# Mutating a nanobody against a bacterial acyl-CoA thioesterase

A tyrosine near the C-terminus of the target, a bacterial acyl-CoA thioesterase, marks the site examined here. The site also takes in an N-terminal loop and the acidic end of a helix. All structures and binding effects below are computed, and however reasonable they look, none has been measured.

Target sequence: MNNPIGTDINCAKQLTRQVVAPDEAKNPIGDIFGGWLLSHMDIAGGQRAYDVADGRAVTVAVDKMTFKKPLYAGDHLKIYTEVSSVGHTSVSIHVIVEVDRGGENIEVADGIFTFVAINKDKRPRPIYEE

Starting nanobody sequence: EVQLVESGGGLVQPGGSLRLSCAASGGISRLDALGWFRQAPGKEREFVAAIRWRGGYTAYADSVKGRFTISADNSKNTAYLQMNSLKPEDTAVYYCAKIDLRNNYDWGQGTLVTVSS

A model of the two together, with the target as the first chain:
Amino acid sequence: MNNPIGTDINCAKQLTRQVVAPDEAKNPIGDIFGGWLLSHMDIAGGQRAYDVADGRAVTVAVDKMTFKKPLYAGDHLKIYTEVSSVGHTSVSIHVIVEVDRGGENIEVADGIFTFVAINKDKRPRPIYEE
Amino acid sequence: EVQLVESGGGLVQPGGSLRLSCAASGGISRLDALGWFRQAPGKEREFVAAIRWRGGYTAYADSVKGRFTISADNSKNTAYLQMNSLKPEDTAVYYCAKIDLRNNYDWGQGTLVTVSS
Repeated sequence: MNNPIGTDINCAKQLTRQVVAPDEAKNPIGDIFGGWLLSHMDIAGGQRAYDVADGRAVTVAVDKMTFKKPLYAGDHLKIYTEVSSVGHTSVSIHVIVEVDRGGENIEVADGIFTFVAINKDKRPRPIYEE
Repeated sequence: EVQLVESGGGLVQPGGSLRLSCAASGGISRLDALGWFRQAPGKEREFVAAIRWRGGYTAYADSVKGRFTISADNSKNTAYLQMNSLKPEDTAVYYCAKIDLRNNYDWGQGTLVTVSS
């Protein structure tokens, strides 16, 4: 148990990115291409990682990616992030994608994106700097 | 190692106000948060309010929203909890905590607040 009951100041689920799925991102079947979705999830995770690490961070891994439901052109994506863990130089972000269809928020995908904090020379740095 | 000392507790009538202080000695990183928690007799310690040390972001328990305000003075290494419109159910020992990014807690010793006629 990482938090006392009733608080999650560091880890709170936050709406991080909104984007509309464009026609140009359709695959041959008519669904939105998974790579397009992954790129926006990575952008959102990176934005949260920048906040947590107080600086630049780069994606080093993606784990447990789940595509739960199809995504269609015109869908308005709401991409949420929450902090899963914080290491010495790394932060893992749980990225969750919802769409609003008929007044319902529907979760269409989620995954764990891991970022490493980097300095100006693009080398890993400790998140808590001395 | 950080040491946290709470002050400002006391006896107050319903509807009254108190301001709690949490003075930190030792290292607080700008990435840390300071929070207030409370524990009434026979109950579990519950969250009240928190503020990120680097400023800007605060969080409150629903039971205190609109009545309590958390703030920080980084130059004095101190966080404050302004408690207005106090109710008997706010009676508790109030604890300050430092919360790091990994959700490890360092606790103060607590200060008693009693709200009674």

Residues are numbered sequentially along each chain, without an antibody numbering scheme. Mutations always belong to the binder. Each design is made from and compared with the best design so far, and its mutations carry forward only if it takes over that role.

## CDR1 and CDR3 around target Tyr128

What is modeled first is p.Arg30Ala/p.Asp32Gln, and it appears to impair binding severely. In CDR1, Arg30 starts with a salt bridge to target Asp54, and Asp32 with a hydrogen bond to target Tyr128. Alanine cannot form that bridge, and glutamine is longer than aspartate and uncharged. No reliable pose emerges, so the cause is uncertain.

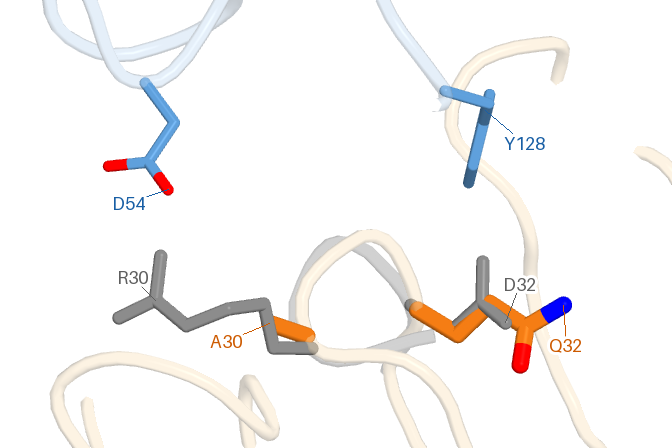
p.Arg30Ala/p.Asp32Gln is laid onto the earlier pose, with old side chains gray, new ones orange, and target Asp54 and Tyr128 blue. Dashes in these pictures mark polar contacts in a single prediction; some don't hold up in repeat predictions, and the text doesn't count them.

After p.Leu31Ile/p.Leu101Tyr, the binder is predicted to gain affinity. In CDR1, Ile31 gives up leucine's packing against target Asp54, Ile127 and Tyr128. In CDR3, Tyr101 still meets target Asn10 and Val52 and keeps its backbone hydrogen bond to Tyr128, but loses leucine's packing on Val86 and Tyr128.

Other binder residues adjust. Ser29 leaves target Tyr128, and Arg52 loses its salt bridge to target Asp51. Arg30 trades its own salt bridge for packing on target Tyr128 and hydrogen bonds to the backbone of Val52 and Ile127. This seating of Arg30 may explain the gain, though neither mutation can be credited alone. The pair becomes the best design so far.

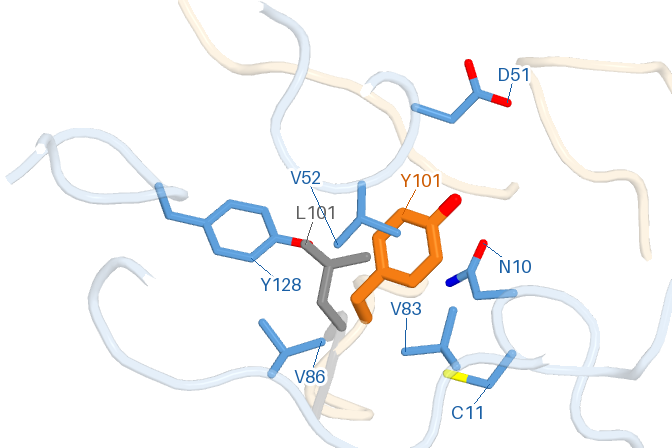
p.Leu101Tyr is shown with target Asn10, Val52, Val86 and Tyr128.

Incorporating p.Asp100Thr/p.Tyr101Leu is expected to reduce affinity sharply. Thr100 keeps the backbone hydrogen bond to target Asn10 but loses aspartate's packing on Tyr128. Leu101 recovers its original contacts, and Ile31 settles against target Asp54 and Ile127. Arg30 returns to its salt bridge and lets go of the target backbone, which suggests that its seating matters more than the added packing.

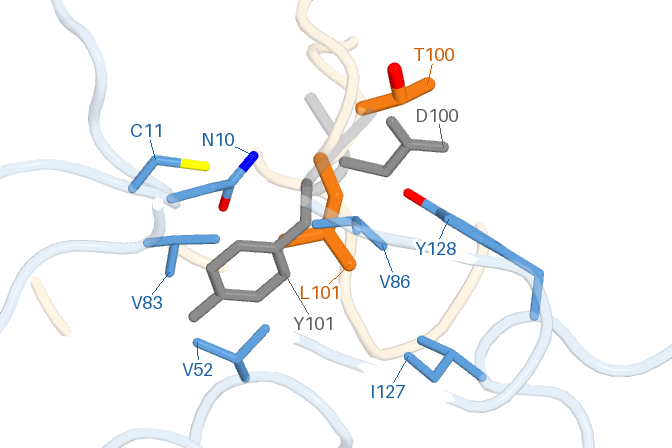
p.Asp100Thr/p.Tyr101Leu is shown with target Asn10, Val52, Val86 and Tyr128.

The next design carries p.Ala33Pro/p.Tyr101Glu, which appears to weaken modeled binding greatly. Ala33 in CDR1 only grazes target Ile9 and Asn10, but proline restricts the backbone. Glutamate would bring a charge beside the nonpolar target Val52, where the tyrosine packs. Either could hurt, and no dependable pose is available to tell them apart.

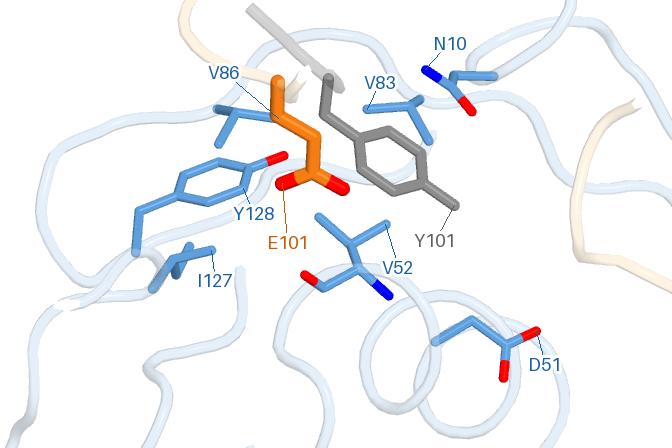
p.Tyr101Glu is laid onto the earlier pose near target Asn10, Asp51 and Val52.

## CDR2 and the neighboring loops

After p.Tyr57Arg/p.Tyr101Phe, the binder shows a large predicted loss in affinity and an uncertain pose. Tyr57 in CDR2 rests against target Gln14, and arginine replaces its ring with a flexible, charged chain. Phe101 lacks only a hydroxyl, for which no hydrogen bond is seen, so the contacts do not explain any cost there.

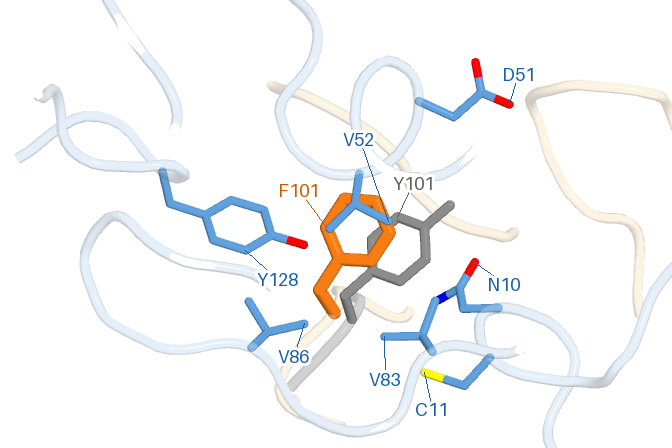
p.Tyr101Phe is laid onto the earlier pose near target Asn10, Val52 and Val83.

Incorporating p.Tyr57Trp/p.Tyr101Ser is predicted to cut affinity steeply. Tryptophan keeps an aromatic ring for target Gln14 but needs more room. Serine keeps a hydroxyl but is probably too short to pack against target Asn10 and Val52 as tyrosine does. The complex cannot be placed with confidence.

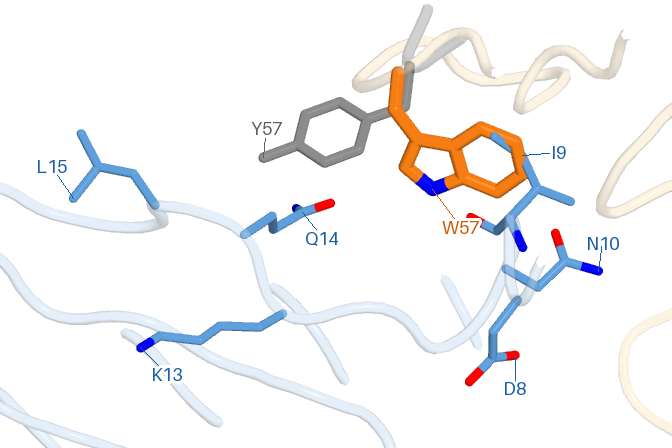
p.Tyr57Trp is laid onto the earlier pose near target Ile9, Gln14 and Leu15.

What is modeled in this case is p.Ala50Pro/p.Arg52Leu, and it appears to impair binding badly, leaving no trustworthy pose. Both CDR2 residues pack on target Ile9. Arg52 also hydrogen-bonds to target Gln14 and the Asn10 backbone. Leucine would remove a like charge near target Arg48, but its side chain cannot make those bonds, and proline may distort the strand.

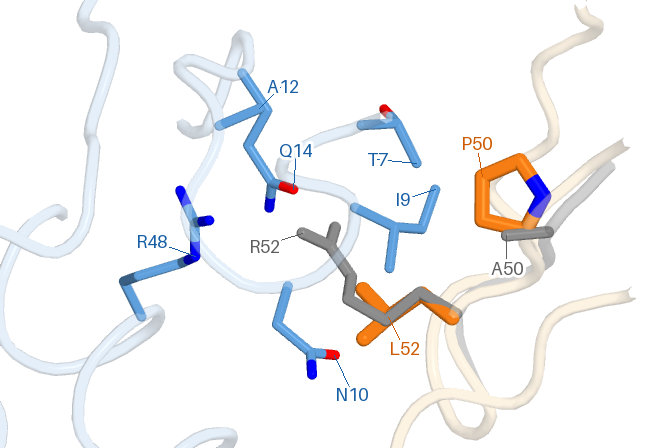
p.Ala50Pro/p.Arg52Leu is laid onto the earlier pose near target Ile9, Asn10, Gln14 and Arg48.

After p.Asp32Pro/p.Tyr57Ser, predicted affinity falls far below that of the best design so far. Proline cannot reproduce the side-chain hydrogen bond from Asp32 to target Tyr128, and serine offers little surface to target Gln14. These are plausible costs, although the new pose is too uncertain to confirm them.

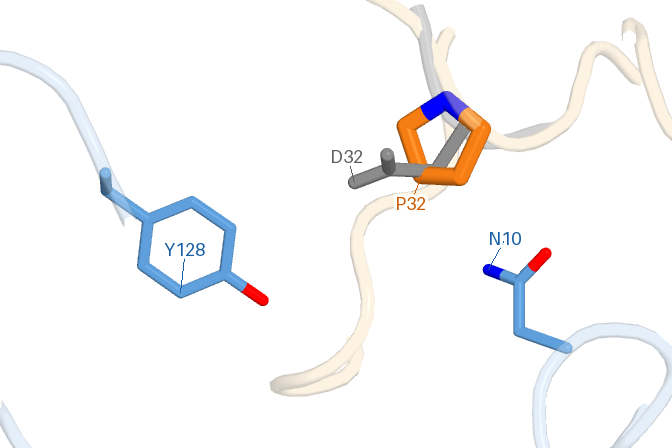
p.Asp32Pro is shown with target Asn10 and Tyr128.

## Contacts near target Gly87 and the acidic helix end

Incorporating p.Ala33Val/p.Arg102Leu is expected to reduce affinity substantially. Valine adds branched bulk near target Ile9 and Asn10. Arg102 in CDR3 packs on target Tyr128 and hydrogen-bonds to the Gly87 backbone. Leucine could supply packing but not that bond, a possible reason why no convincing pose appears.

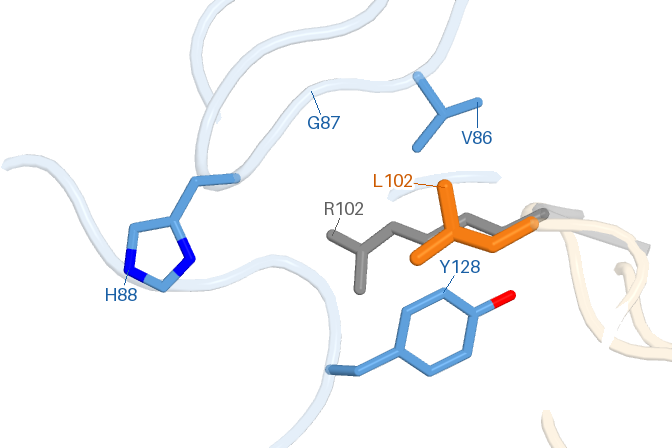
p.Arg102Leu is laid onto the earlier pose near target Val86, Gly87 and Tyr128.

The design with p.Arg54Ile/p.Tyr101Leu appears, in the model, to bind much more weakly. Arg54 in CDR2 lies against target Asp51 and forms a salt bridge with target Asp54. Isoleucine offers a nonpolar surface to these acids, while position 101 again loses its ring. Without a reliable pose, the two effects remain entangled.

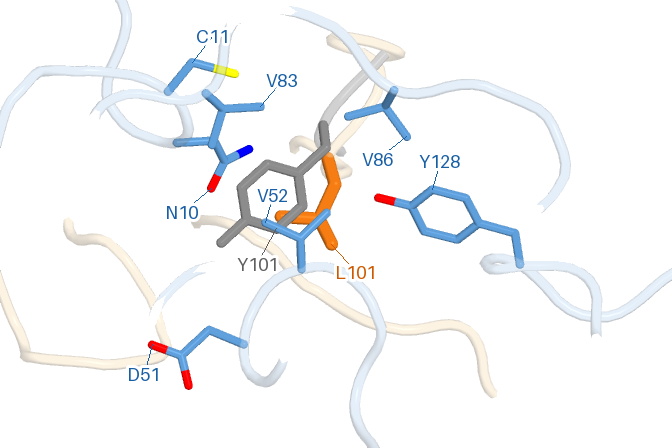
p.Tyr101Leu is laid onto the earlier pose near target Asn10, Val52 and Tyr128.

After p.Asp32Gly/p.Tyr101His, the binder shows a steep computed loss in affinity. Gly32 loses contact with target Tyr128 and merely brushes Asn10. His101 keeps tyrosine's contacts, adding packing on target Val86 and another hydrogen bond to Tyr128, and Ile31 meets target Asp54 and Tyr128. Yet Arg30 again loses its backbone bonds and its packing on target Tyr128. The new contacts seem unable to make up for this disturbance of CDR1.

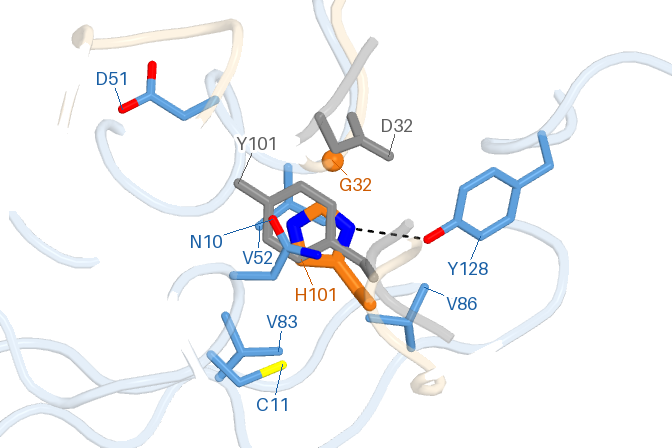
p.Asp32Gly/p.Tyr101His is shown with target Asn10, Val52, Val86 and Tyr128.

Incorporating p.Ser29Tyr/p.Arg54Gln is predicted to leave affinity about the same. Position 29 in CDR1 makes no lasting contact with either side chain. Gln54 gives up the salt bridge and only skims target Asp51 and Asp54. That bridge therefore seems dispensable here, perhaps because water competes for the charges. Neither mutation is carried forward.

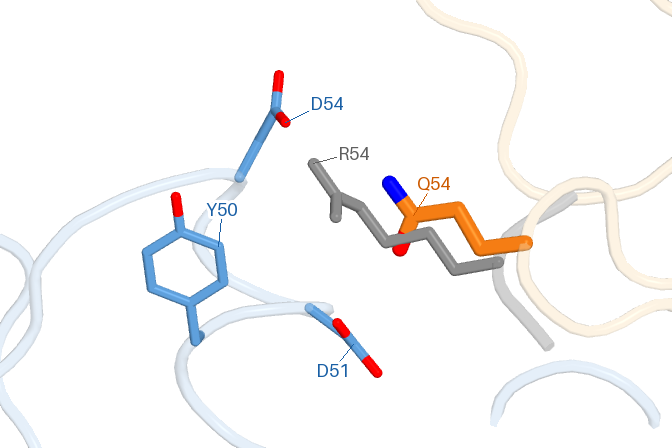
p.Arg54Gln is shown with target Tyr50, Asp51 and Asp54.

## From the target's N-terminal loop across the site

What is modeled here is p.Tyr101Pro/p.Tyr105Trp, and it appears to impair binding heavily. Proline removes the aromatic ring and the backbone NH at a position whose backbone bonds to target Tyr128. Tryptophan enlarges the CDR3 side chain that rests on target Asn3. No credible pose shows how either is accommodated.

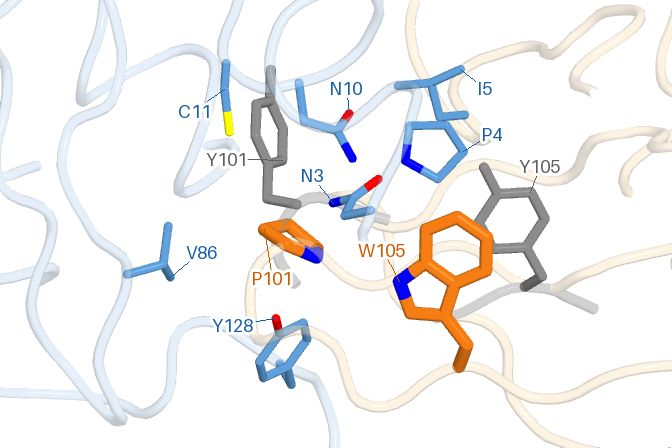
p.Tyr101Pro/p.Tyr105Trp is shown with target Asn3, Pro4, Asn10 and Tyr128.

After p.Arg30Trp/p.Arg102Thr, the binder is predicted to lose much of its affinity, and its placement becomes uncertain. Both arginines pack on target Tyr128 and reach the target backbone, Arg30 at Val52 and Ile127 and Arg102 at Gly87. Rigid tryptophan and short threonine probably cannot match arginine's combination of reach and hydrogen-bond donors.

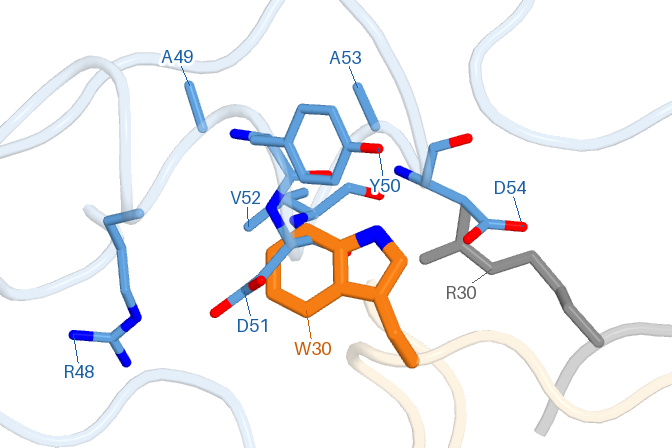
p.Arg30Trp is laid onto the earlier pose near target Asp51, Val52, Ala53 and Asp54.

Incorporating p.Arg54Gly/p.Tyr101Leu is expected to lower affinity greatly, with no dependable pose. Glycine removes the side chain facing target Asp51 and Asp54 and may loosen CDR2. Since the design with Gln54 tolerates losing the salt bridge, suspicion falls on that flexibility or on Leu101, which replaces the ring beside target Val52.

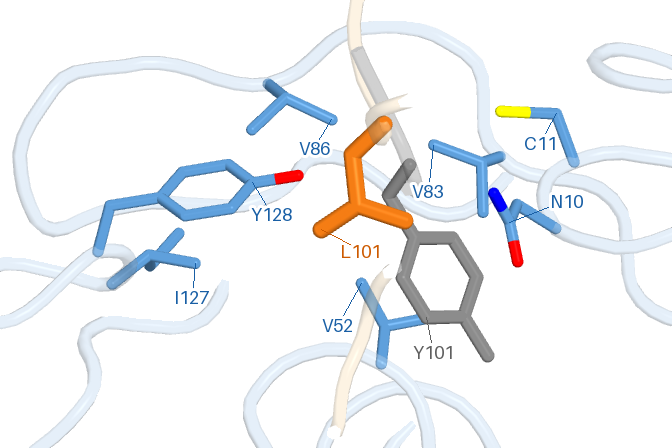
p.Tyr101Leu is shown with target Asn10, Val52, Val86 and Tyr128.

The pair p.Arg54His/p.Arg102Leu appears to damage modeled binding severely. Histidine is shorter than arginine and mostly neutral, so it is unlikely to bridge to target Asp54. Leu102 again cannot offer a side-chain bond to target Gly87. Given the result with Gln54, that may be the larger cost, though the pose is unresolved.

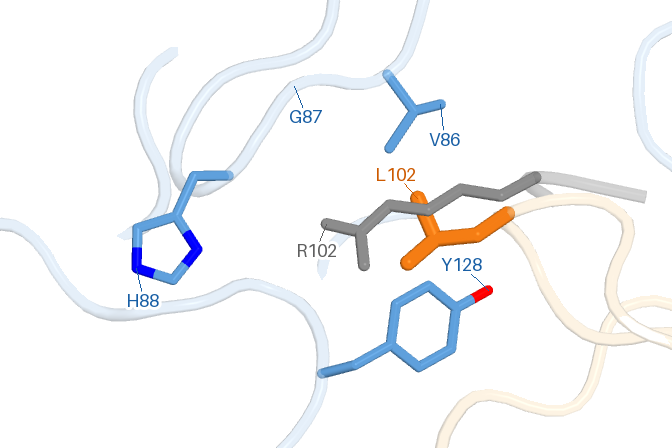
p.Arg102Leu is laid onto the earlier pose near target Gly87, His88 and Tyr128.

After p.Asp100Thr/p.Tyr105Val, the binder shows a predicted gain in affinity. Thr100 preserves both the backbone hydrogen bond to target Asn10 and the packing on Tyr128. Val105 packs on target Ile5, whereas tyrosine met Asn3, and Ala33 now sits firmly on target Ile9. A closer nonpolar fit to this loop may be responsible, although neither mutation is tested alone. Threonine is tolerated here, which points to Leu101 as the likelier problem in their earlier pairing. This becomes the best design so far.

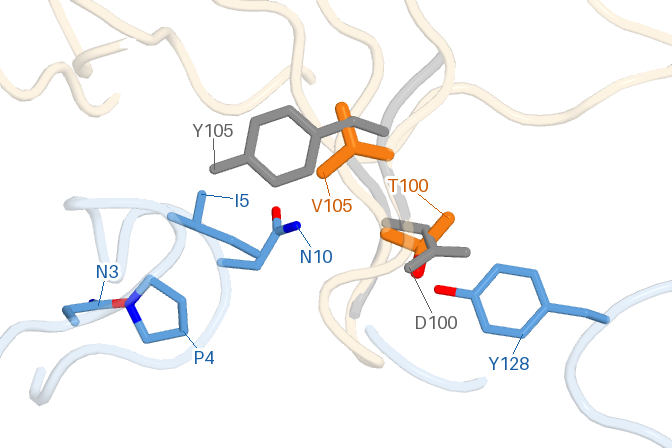
p.Asp100Thr/p.Tyr105Val is shown with target Asn3, Ile5, Asn10 and Tyr128.

Incorporating p.Arg52Trp/p.Arg54Asn is predicted to reduce affinity sharply and yields no reliable pose. Arg52 now packs on target Ile9 and hydrogen-bonds to its backbone and to Gln14, an arrangement that bulky tryptophan is unlikely to reproduce. Asn54 forfeits the salt bridge to target Asp54, but so does the tolerated glutamine, making position 52 the stronger suspect.

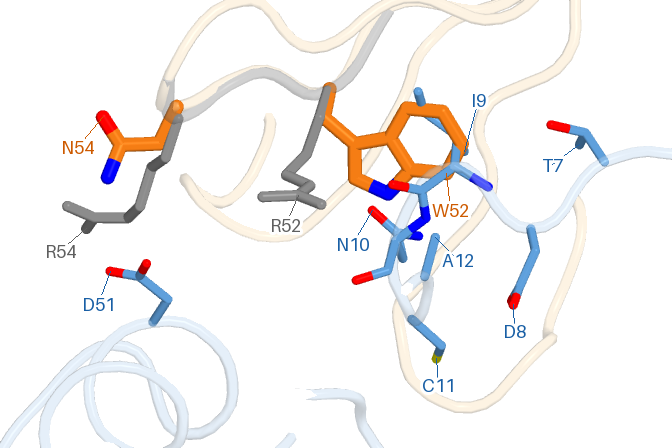
p.Arg52Trp/p.Arg54Asn is laid onto the earlier pose near target Ile9, Asn10 and Asp51.

## What the target asks of a binder

The best design overall carries p.Leu31Ile/p.Asp100Thr/p.Leu101Tyr/p.Tyr105Val. It has a confidently modeled interface and is predicted to bind far better than the starting nanobody.

Final sequence: EVQLVESGGGLVQPGGSLRLSCAASGGISRIDALGWFRQAPGKEREFVAAIRWRGGYTAYADSVKGRFTISADNSKNTAYLQMNSLKPEDTAVYYCAKITYRNNVDWGQGTLVTVSS

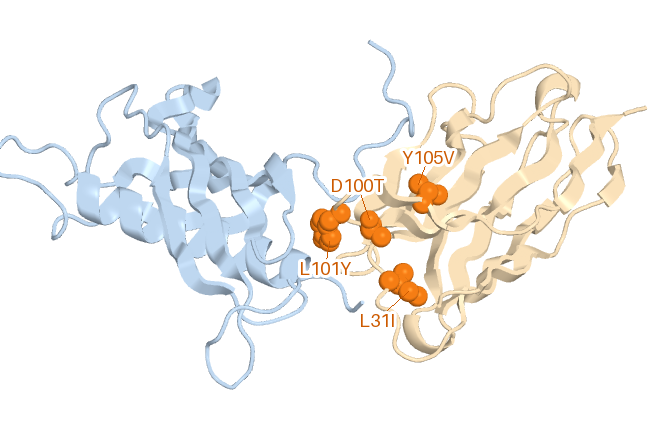
The whole final complex shows the target in pale blue and the binder in pale orange, with side chains that differ from the start as orange spheres.

The predictions favor a binder that surrounds target Tyr128. Binder Asp32 supplies a short hydrogen-bonding side chain, Thr100 adds packing, and Tyr101 bonds to it through the backbone while packing on target Asn10, Val52 and Val83. Long hydrogen-bond donors suit binder positions 30, 52 and 102, where arginines reach the target backbone.

Along the target's N-terminal loop, the predictions favor nonpolar contact: binder Val105 and framework Phe37 on Ile5, framework Phe47 on Gly6 and Thr7, and the small Ala33 and Ala50 on Ile9. The backbones of binder Ile99 and Thr100 bond to target Asn10, and the binder's Tyr57 ring rests on Gln14. Binder positions 29 and 54 allow some freedom, at least for tyrosine and glutamine together.

The predictions disfavor designs that introduce prolines at these contacts, replace binder Asp32, Tyr57 or Tyr101, or remove the arginines that bond to the target backbone. Because all mutations come in pairs, each warning is an inference. Added contacts are not enough in these models when Arg30 loses its hold on the target backbone.